# Mutating a nanobody against a DUF6922 domain-containing protein

The surface that this nanobody covers on its target, a bacterial DUF6922 domain-containing protein, is built from helices and neighbouring loops, with aromatic side chains set among charged ones. All structures and effects on binding described here come from a structure prediction model, and none from the bench.

Target sequence: MGNSEDKLKLNKQKVFRINWNFTEKVSIPGSFKDYLWEYKDFAPLEILIKRVLQYGNFEEIKEIFELYPDETFQIALKYPDIRRGVKFWIKKWKGSTI

Starting nanobody: EVQLVESGGGQVETGGSLRLSCQASGSTSSILAMAWFRQRPGKEREFVATIWLLDGSITYGSSVKGRFTISRDNAKSTVYLQMNSLKPEDTAVYYCYAKRSKGASWGQGTQVTVSS

Numbering runs sequentially along each chain, not by an antibody scheme. Target residues are labelled as such, and all others belong to the binder. The covered surface includes helical target residues D34, Y35, K50, R51, Q54 and Y55, and target loop residues W37, E38 and D81. Each variant is made from the best design so far and compared with it.

## L to F at position 54 and K to R at position 99

L54, in CDR2, lies against target Y55 and shares a backbone hydrogen bond with it, while K99, in CDR3, rests on target D34 and Y35. With F and R in their places, predicted binding is greatly reduced. The model cannot place the binder reliably. Both side chains grow, so crowding at either site is possible.

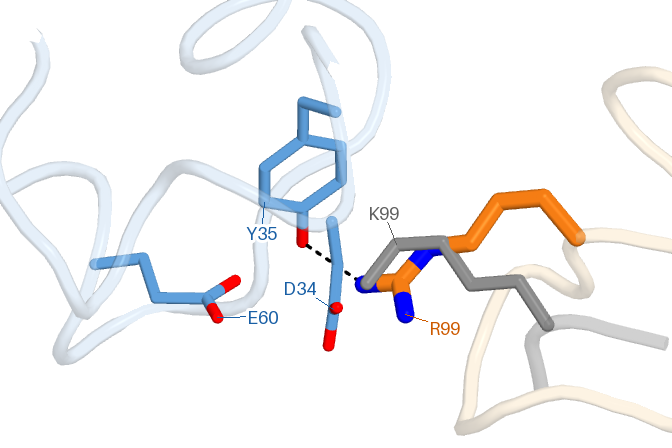
K to R at position 99 beside target D34, Y35 and E60, with the old side chain gray, the new one orange and target residues blue. Dashes in these pictures mark polar contacts in a single prediction; some don't hold up in repeat predictions, and the text doesn't count them.

## L to Q at position 53 and K to Y at position 99

L53, in CDR2, only grazes target Y55, and K99 meets target D34 and Y35. Mutating them to Q and Y severely compromises predicted affinity. No dependable complex emerges. Removing a positive charge near acidic target D34 may contribute, but the two mutations cannot be separated.

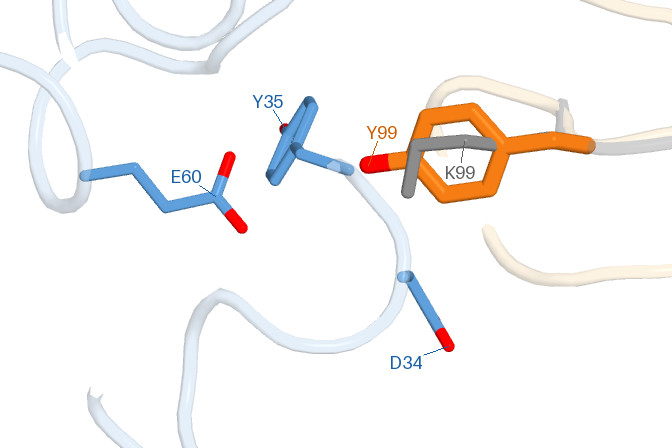
K to Y at position 99, overlaid on the earlier pose, with target D34, Y35 and E60.

## W to L at position 52

W52, in CDR2, spans target Y35, R51 and Y55. The variant with L here, modelled against the target, shows a large loss in affinity, and its placement is uncertain. Leucine is hydrophobic but probably lacks the broad, flat face needed to bridge two tyrosines and an arginine.

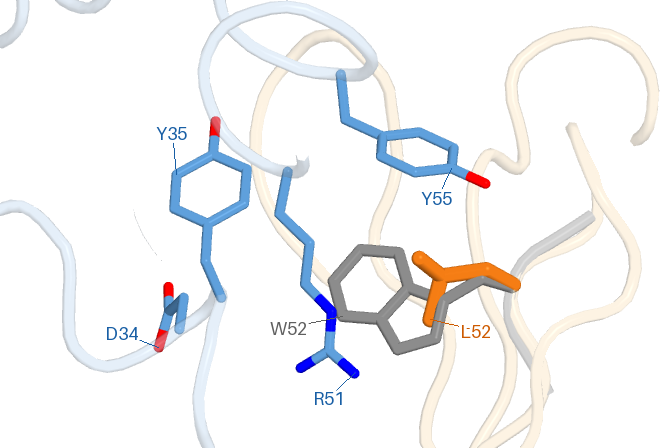
W to L at position 52, overlaid on the earlier pose, with target Y35, R51 and Y55.

## W to M at position 52 and T to H at position 59

W52 covers target Y35, R51 and Y55, and T59, also in CDR2, touches target E38. The form carrying M and H is predicted to grip the target far less tightly. Its contacts cannot be read with confidence. Losing the indole ring could suffice, as with leucine, leaving the histidine's effect unknown.

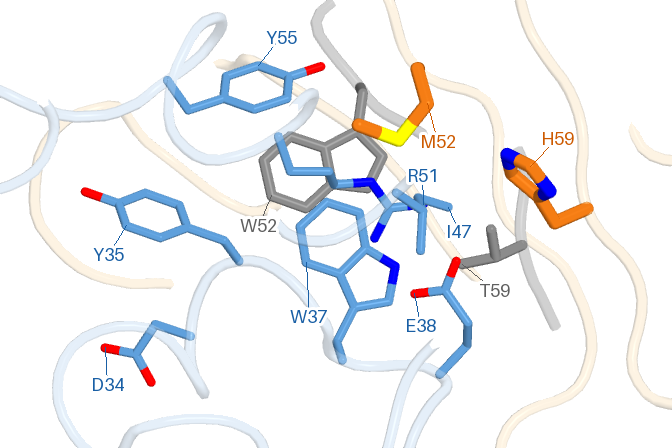
W to M at position 52 and T to H at position 59, with target Y35, E38, R51 and Y55.

## T to N at position 59 and K to M at position 99

T59 sits against target E38, and K99 against target D34 and Y35. With N and M substituted, binding is expected to be much weaker. No trustworthy arrangement is found. Methionine keeps much of lysine's reach without its charge, which may matter, although the asparagine could equally be responsible.

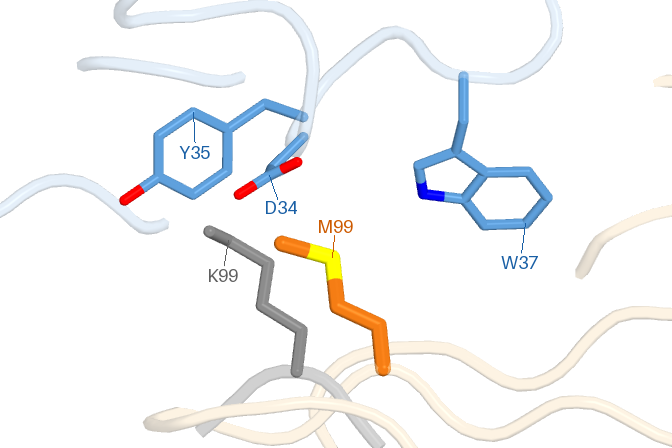
K to M at position 99, with target D34, Y35 and W37.

## L to E at position 32

L32, in CDR1, leans on target Y55. The mutation to E sharply lowers predicted affinity and leaves the docking unresolved. A carboxylate is costly to shield from water, so it is probably a poor substitute for a nonpolar contact with this ring.

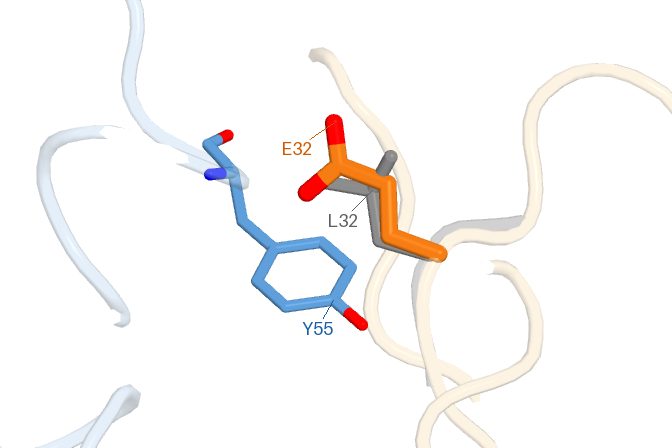
L to E at position 32, overlaid on the earlier pose, with target Y55.

## L to I at position 54

L54 meets target Y55 through packing and a backbone hydrogen bond. For the variant with I, the prediction is a gain in affinity, making it the best design so far. I54 still lies against target Y55, but the hydrogen bond drops out, as does the contact of K99 with target D34. These contacts do not explain the gain; branching nearer the backbone may suit the loop's shape.

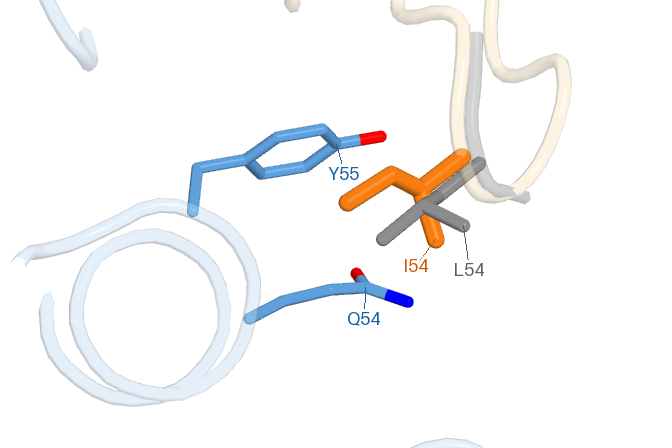
L to I at position 54, with target Q54 and Y55.

## D to T at position 55

D55, in CDR2, forms a salt bridge with target K50, touches target Q54 and hydrogen-bonds to target Y55, though it also lies near acidic target D81. The T form is computed to hold the target far more loosely, with no settled binding mode. Threonine cannot form the salt bridge, which probably outweighs any relief from charge repulsion.

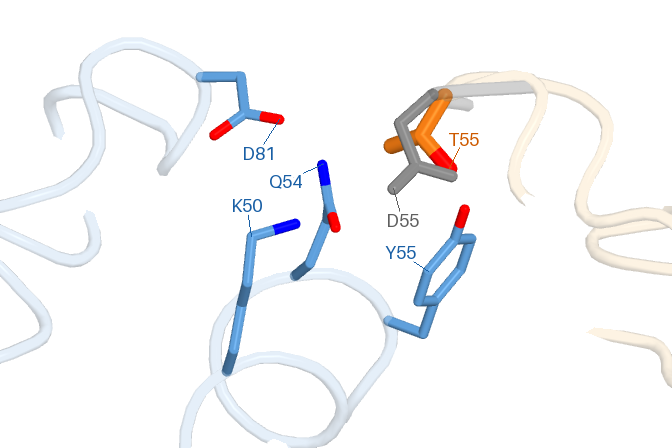
D to T at position 55, overlaid on the earlier pose, with target K50, Q54, Y55 and D81.

## W to I at position 52 and K to N at position 99

W52 lies across target Y35, R51 and Y55, while K99 now rests on target Y35 alone. With I and N applied, modelled binding falls steeply. The complex is too uncertain to interpret. The result fits a need for tryptophan's large ring, although shortening and neutralising K99 may also count.

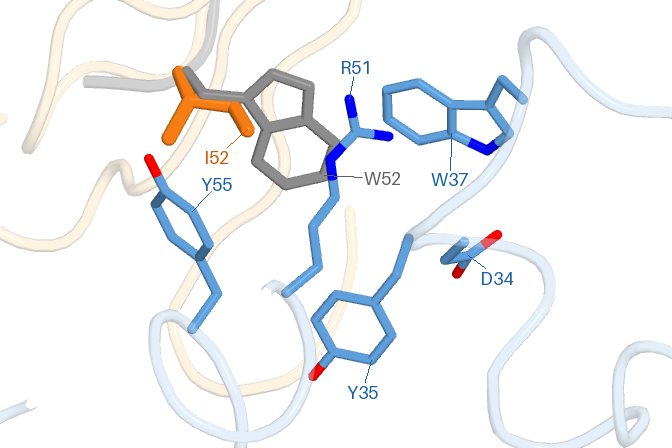
W to I at position 52, overlaid on the earlier pose, with target Y35, R51 and Y55.

## I to A at position 58

I58, in CDR2, has no lasting contact with the target. Its mutation to A greatly compromises predicted affinity, and the binder is no longer placed with confidence. The contacts offer no explanation, so any effect is presumably indirect and may depend on the surrounding loop.

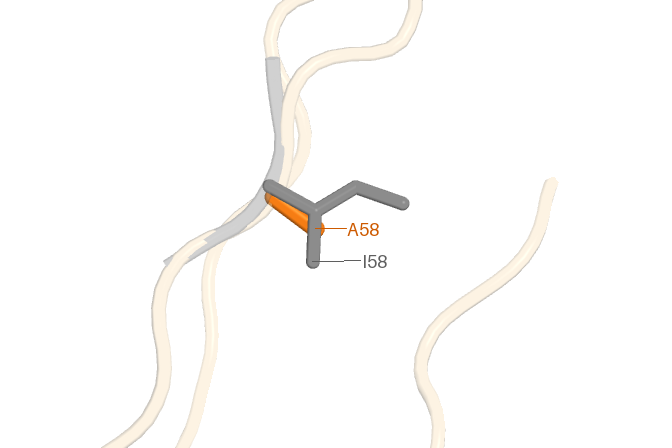
I to A at position 58, overlaid on the earlier pose, with no target residue near enough to draw.

## A to F at position 35 and Y to L at position 97

A35 in CDR1 and Y97 in CDR3 both touch target W37, as do framework residues F37 and F47. The variant with F35 and L97 shows a large computed loss in affinity. No reliable pose results. The phenylalanine may fill space that target W37 needs, or the leucine may deprive it of an aromatic partner.

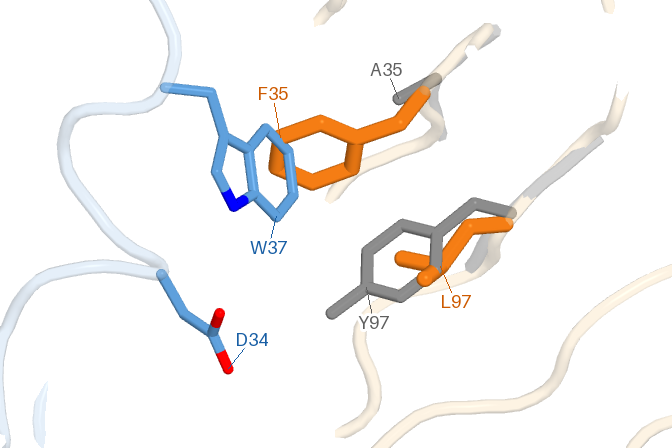
A to F at position 35 and Y to L at position 97, overlaid on the earlier pose, with target D34 and W37.

## D to E at position 55 and K to R at position 99

D55 pairs with target K50 and contacts target Q54 and Y55, and K99 touches target Y35. The form with E and R is predicted to grip much less tightly, and its position on the target is doubtful. Both charges are preserved, so length or shape probably matters at one or both sites.

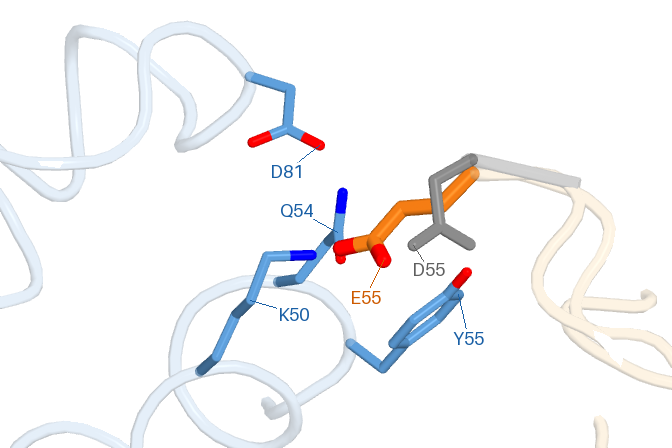
D to E at position 55, overlaid on the earlier pose, with target K50, Q54, Y55 and D81.

## L to Y at position 53 and S to E at position 57

L53 brushes target Y55, and S57, in CDR2, makes no consistent target contact. With Y and E applied, predicted binding is greatly enhanced, and both mutations join I54 in the best design so far.

Y53 remains marginal to the interface, whereas E57 forms a salt bridge with target R51 despite lying near acidic target E38. I54 gains contact with target D81. D55 gains a hydrogen bond to target Q54, while losing its packing there and its backbone hydrogen bond to target Y55. The new salt bridge is a plausible cause, though this variant does not isolate it.

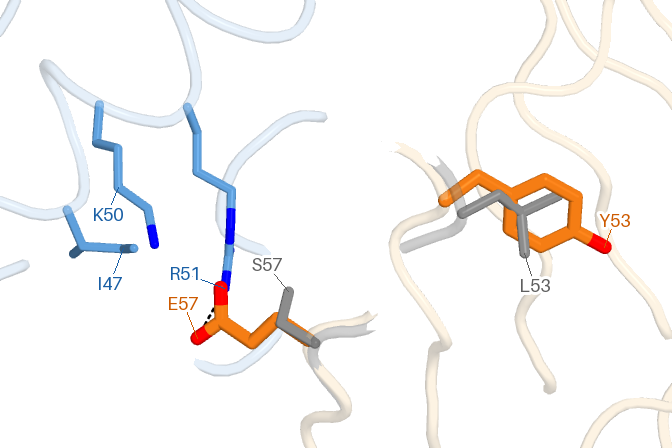
S to E at position 57 and L to Y at position 53, with the old binder overlaid on the new pose, beside target I47, K50 and R51.

## I to A at position 58 and A to G at position 104

Neither I58 nor A104, in CDR3, is in regular contact with the target. The paired mutation to A and G boosts predicted affinity and is carried forward. The new residues stay clear of the target too, but K99 regains target D34 and I54 loses a contact with target Q54.

The contacts do not clearly account for the gain. Since A58 was strongly unfavourable before, either G104 or the intervening changes at positions 53 and 57 may alter how it is accommodated.

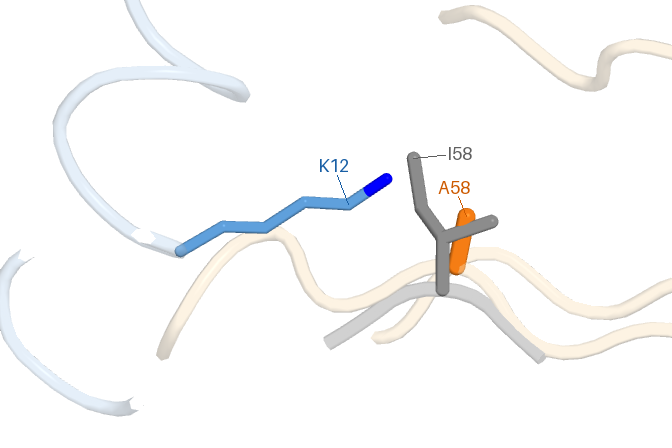
I to A at position 58, with the old binder overlaid on the new pose, and target K12.

## T to S at position 59 and K to R at position 99

T59 touches target E38, while K99 now lies along target D34, Y35 and W37 and forms a salt bridge with the first. The variant with S and R, modelled against the target, loses a great deal of affinity.

S59 keeps the contact and hydrogen-bonds to target E38 and R51. R99 rests on target Y35 and hydrogen-bonds to it and to the backbone of target D34, but loses the salt bridge and the contact with target W37. W52 also reaches target W37, and I54 target Q54. The added bonds may not repay what lysine provided, although arginine is never tested alone.

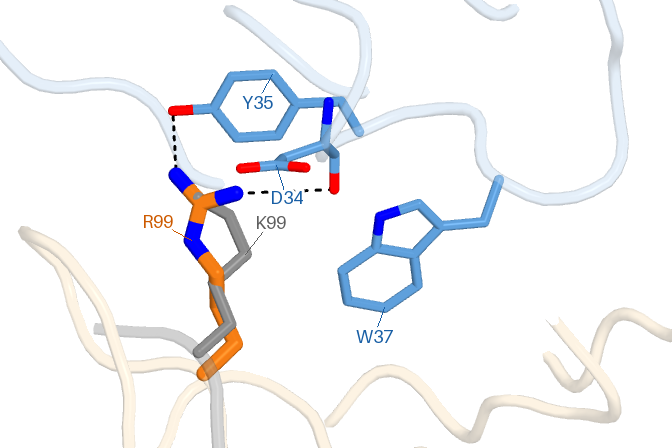
K to R at position 99, with target D34, Y35 and W37.

## W to Y at position 52 and D to L at position 55

W52 bridges target Y35, R51 and Y55, and D55 pairs with target K50 and hydrogen-bonds to target Q54 and Y55. The form with Y and L is expected to grip far less tightly. The model finds no convincing complex. A smaller ring or the missing carboxylate could each be enough.

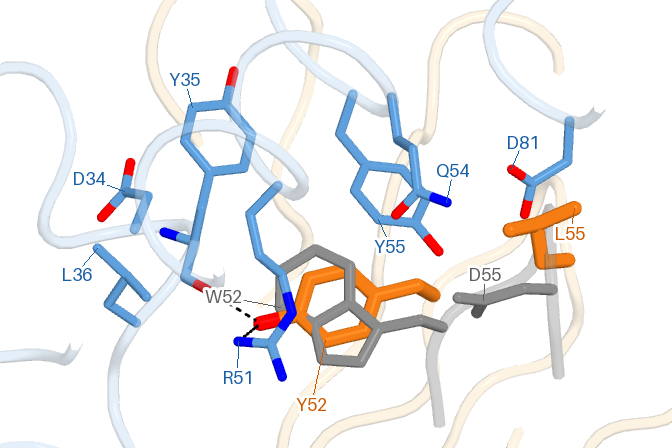
W to Y at position 52 and D to L at position 55, with target Y35, R51, Q54 and Y55.

## E to Y at position 57

E57 forms a salt bridge with target R51. With Y in its place, predicted binding is greatly reduced. The tyrosine merely skims the arginine. This single mutation supports the inference that the charge pair matters and contributed to the earlier gain over serine.

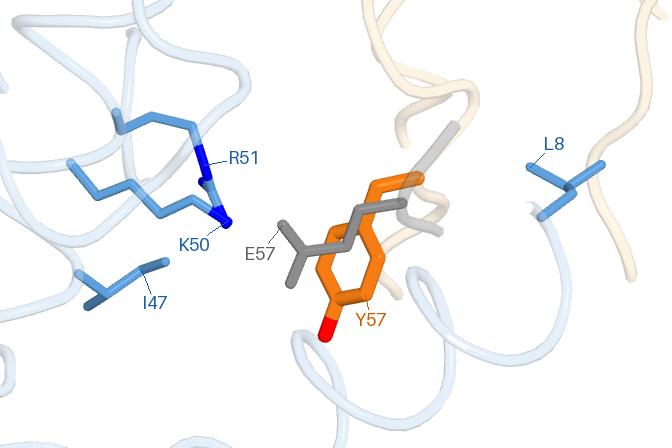
E to Y at position 57, with target I47, K50 and R51.

## D to T at position 55 alongside E57

D55 holds target K50 by a salt bridge and target Q54 and Y55 by hydrogen bonds. The mutation to T compromises predicted affinity, though less severely than before. T55 hydrogen-bonds to target Y55, including through the backbone, but loses target K50 and Q54. The mutations acquired since, perhaps E57 especially, may keep the binder seated without this salt bridge.

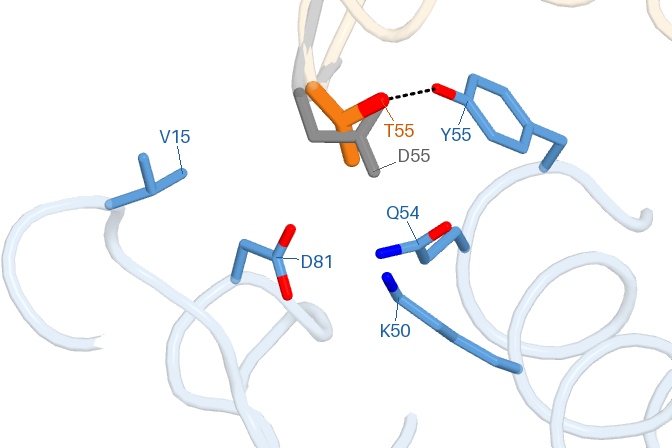
D to T at position 55, with target K50, Q54, Y55 and D81.

## Y to T at position 53 and T to I at position 59

Y53 grazes target Y55, and T59 rests on target E38. For the variant with T53 and I59, the prediction is a loss in affinity. Both contacts persist, and S101 gains a hydrogen bond to target N57 while D55 loses its bond to target Q54. That lost bond, or a nonpolar residue beside a carboxylate, may explain the decline, but neither mutation is isolated.

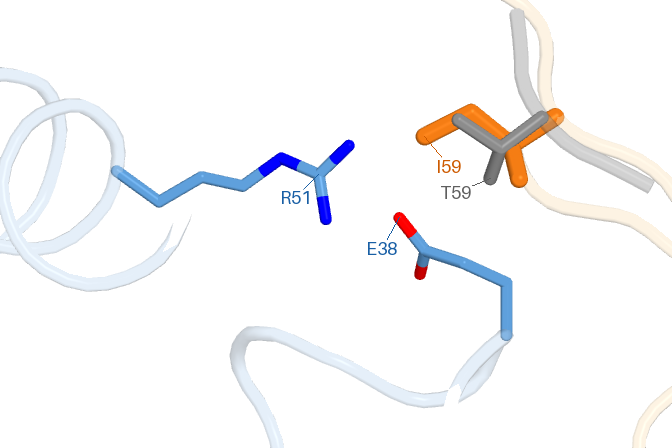
T to I at position 59, with target E38 and R51.

## The resulting design

The best design overall carries L to Y at position 53, L to I at position 54, S to E at position 57, I to A at position 58 and A to G at position 104. Its interface is modelled with confidence, and its predicted binding is far better than that of the starting nanobody.

Final nanobody: EVQLVESGGGQVETGGSLRLSCQASGSTSSILAMAWFRQRPGKEREFVATIWYIDGEATYGSSVKGRFTISRDNAKSTVYLQMNSLKPEDTAVYYCYAKRSKGGSWGQGTQVTVSS

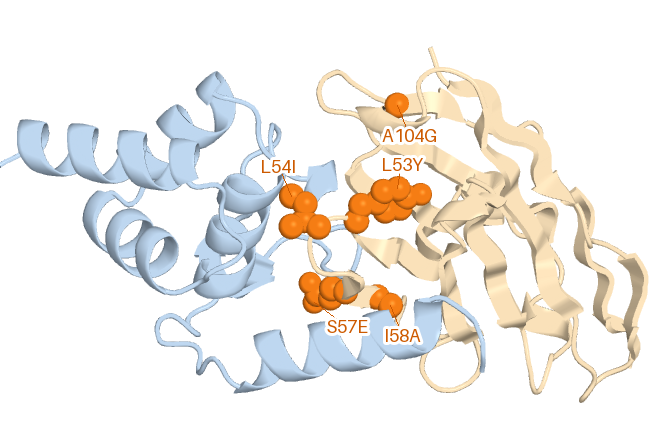
The whole final complex, with the target pale blue, the binder pale orange and side chains that differ from the start as orange spheres.

## What the target wants from a binder

The predictions favour nonpolar cover for the target's aromatic residues. W52 spans target Y35, R51 and Y55, and every variant replacing it fares far worse. L32 and I54 add aliphatic contacts to target Y55, with I54 again making a backbone hydrogen bond there in the final model. Target W37 is surrounded by A35, F37, F47, T50, Y97 and K99.

They also favour matched charges: D55 for target K50, E57 for target R51 and K99 for target D34. The acids are supported by single mutations, whereas K99, like T59 beside target E38, is only changed in pairs, all unfavourable. Positions 53, 58 and 104 have little or no direct contact, and the effect of A58 depends on context.

The changes to avoid, on these predictions, are a smaller side chain at position 52, an acid at position 32, removal of either acid at positions 55 and 57, and exchanging the small and aromatic residues at positions 35 and 97 for F and L. Even substitutions that conserve charge cannot be assumed to fit.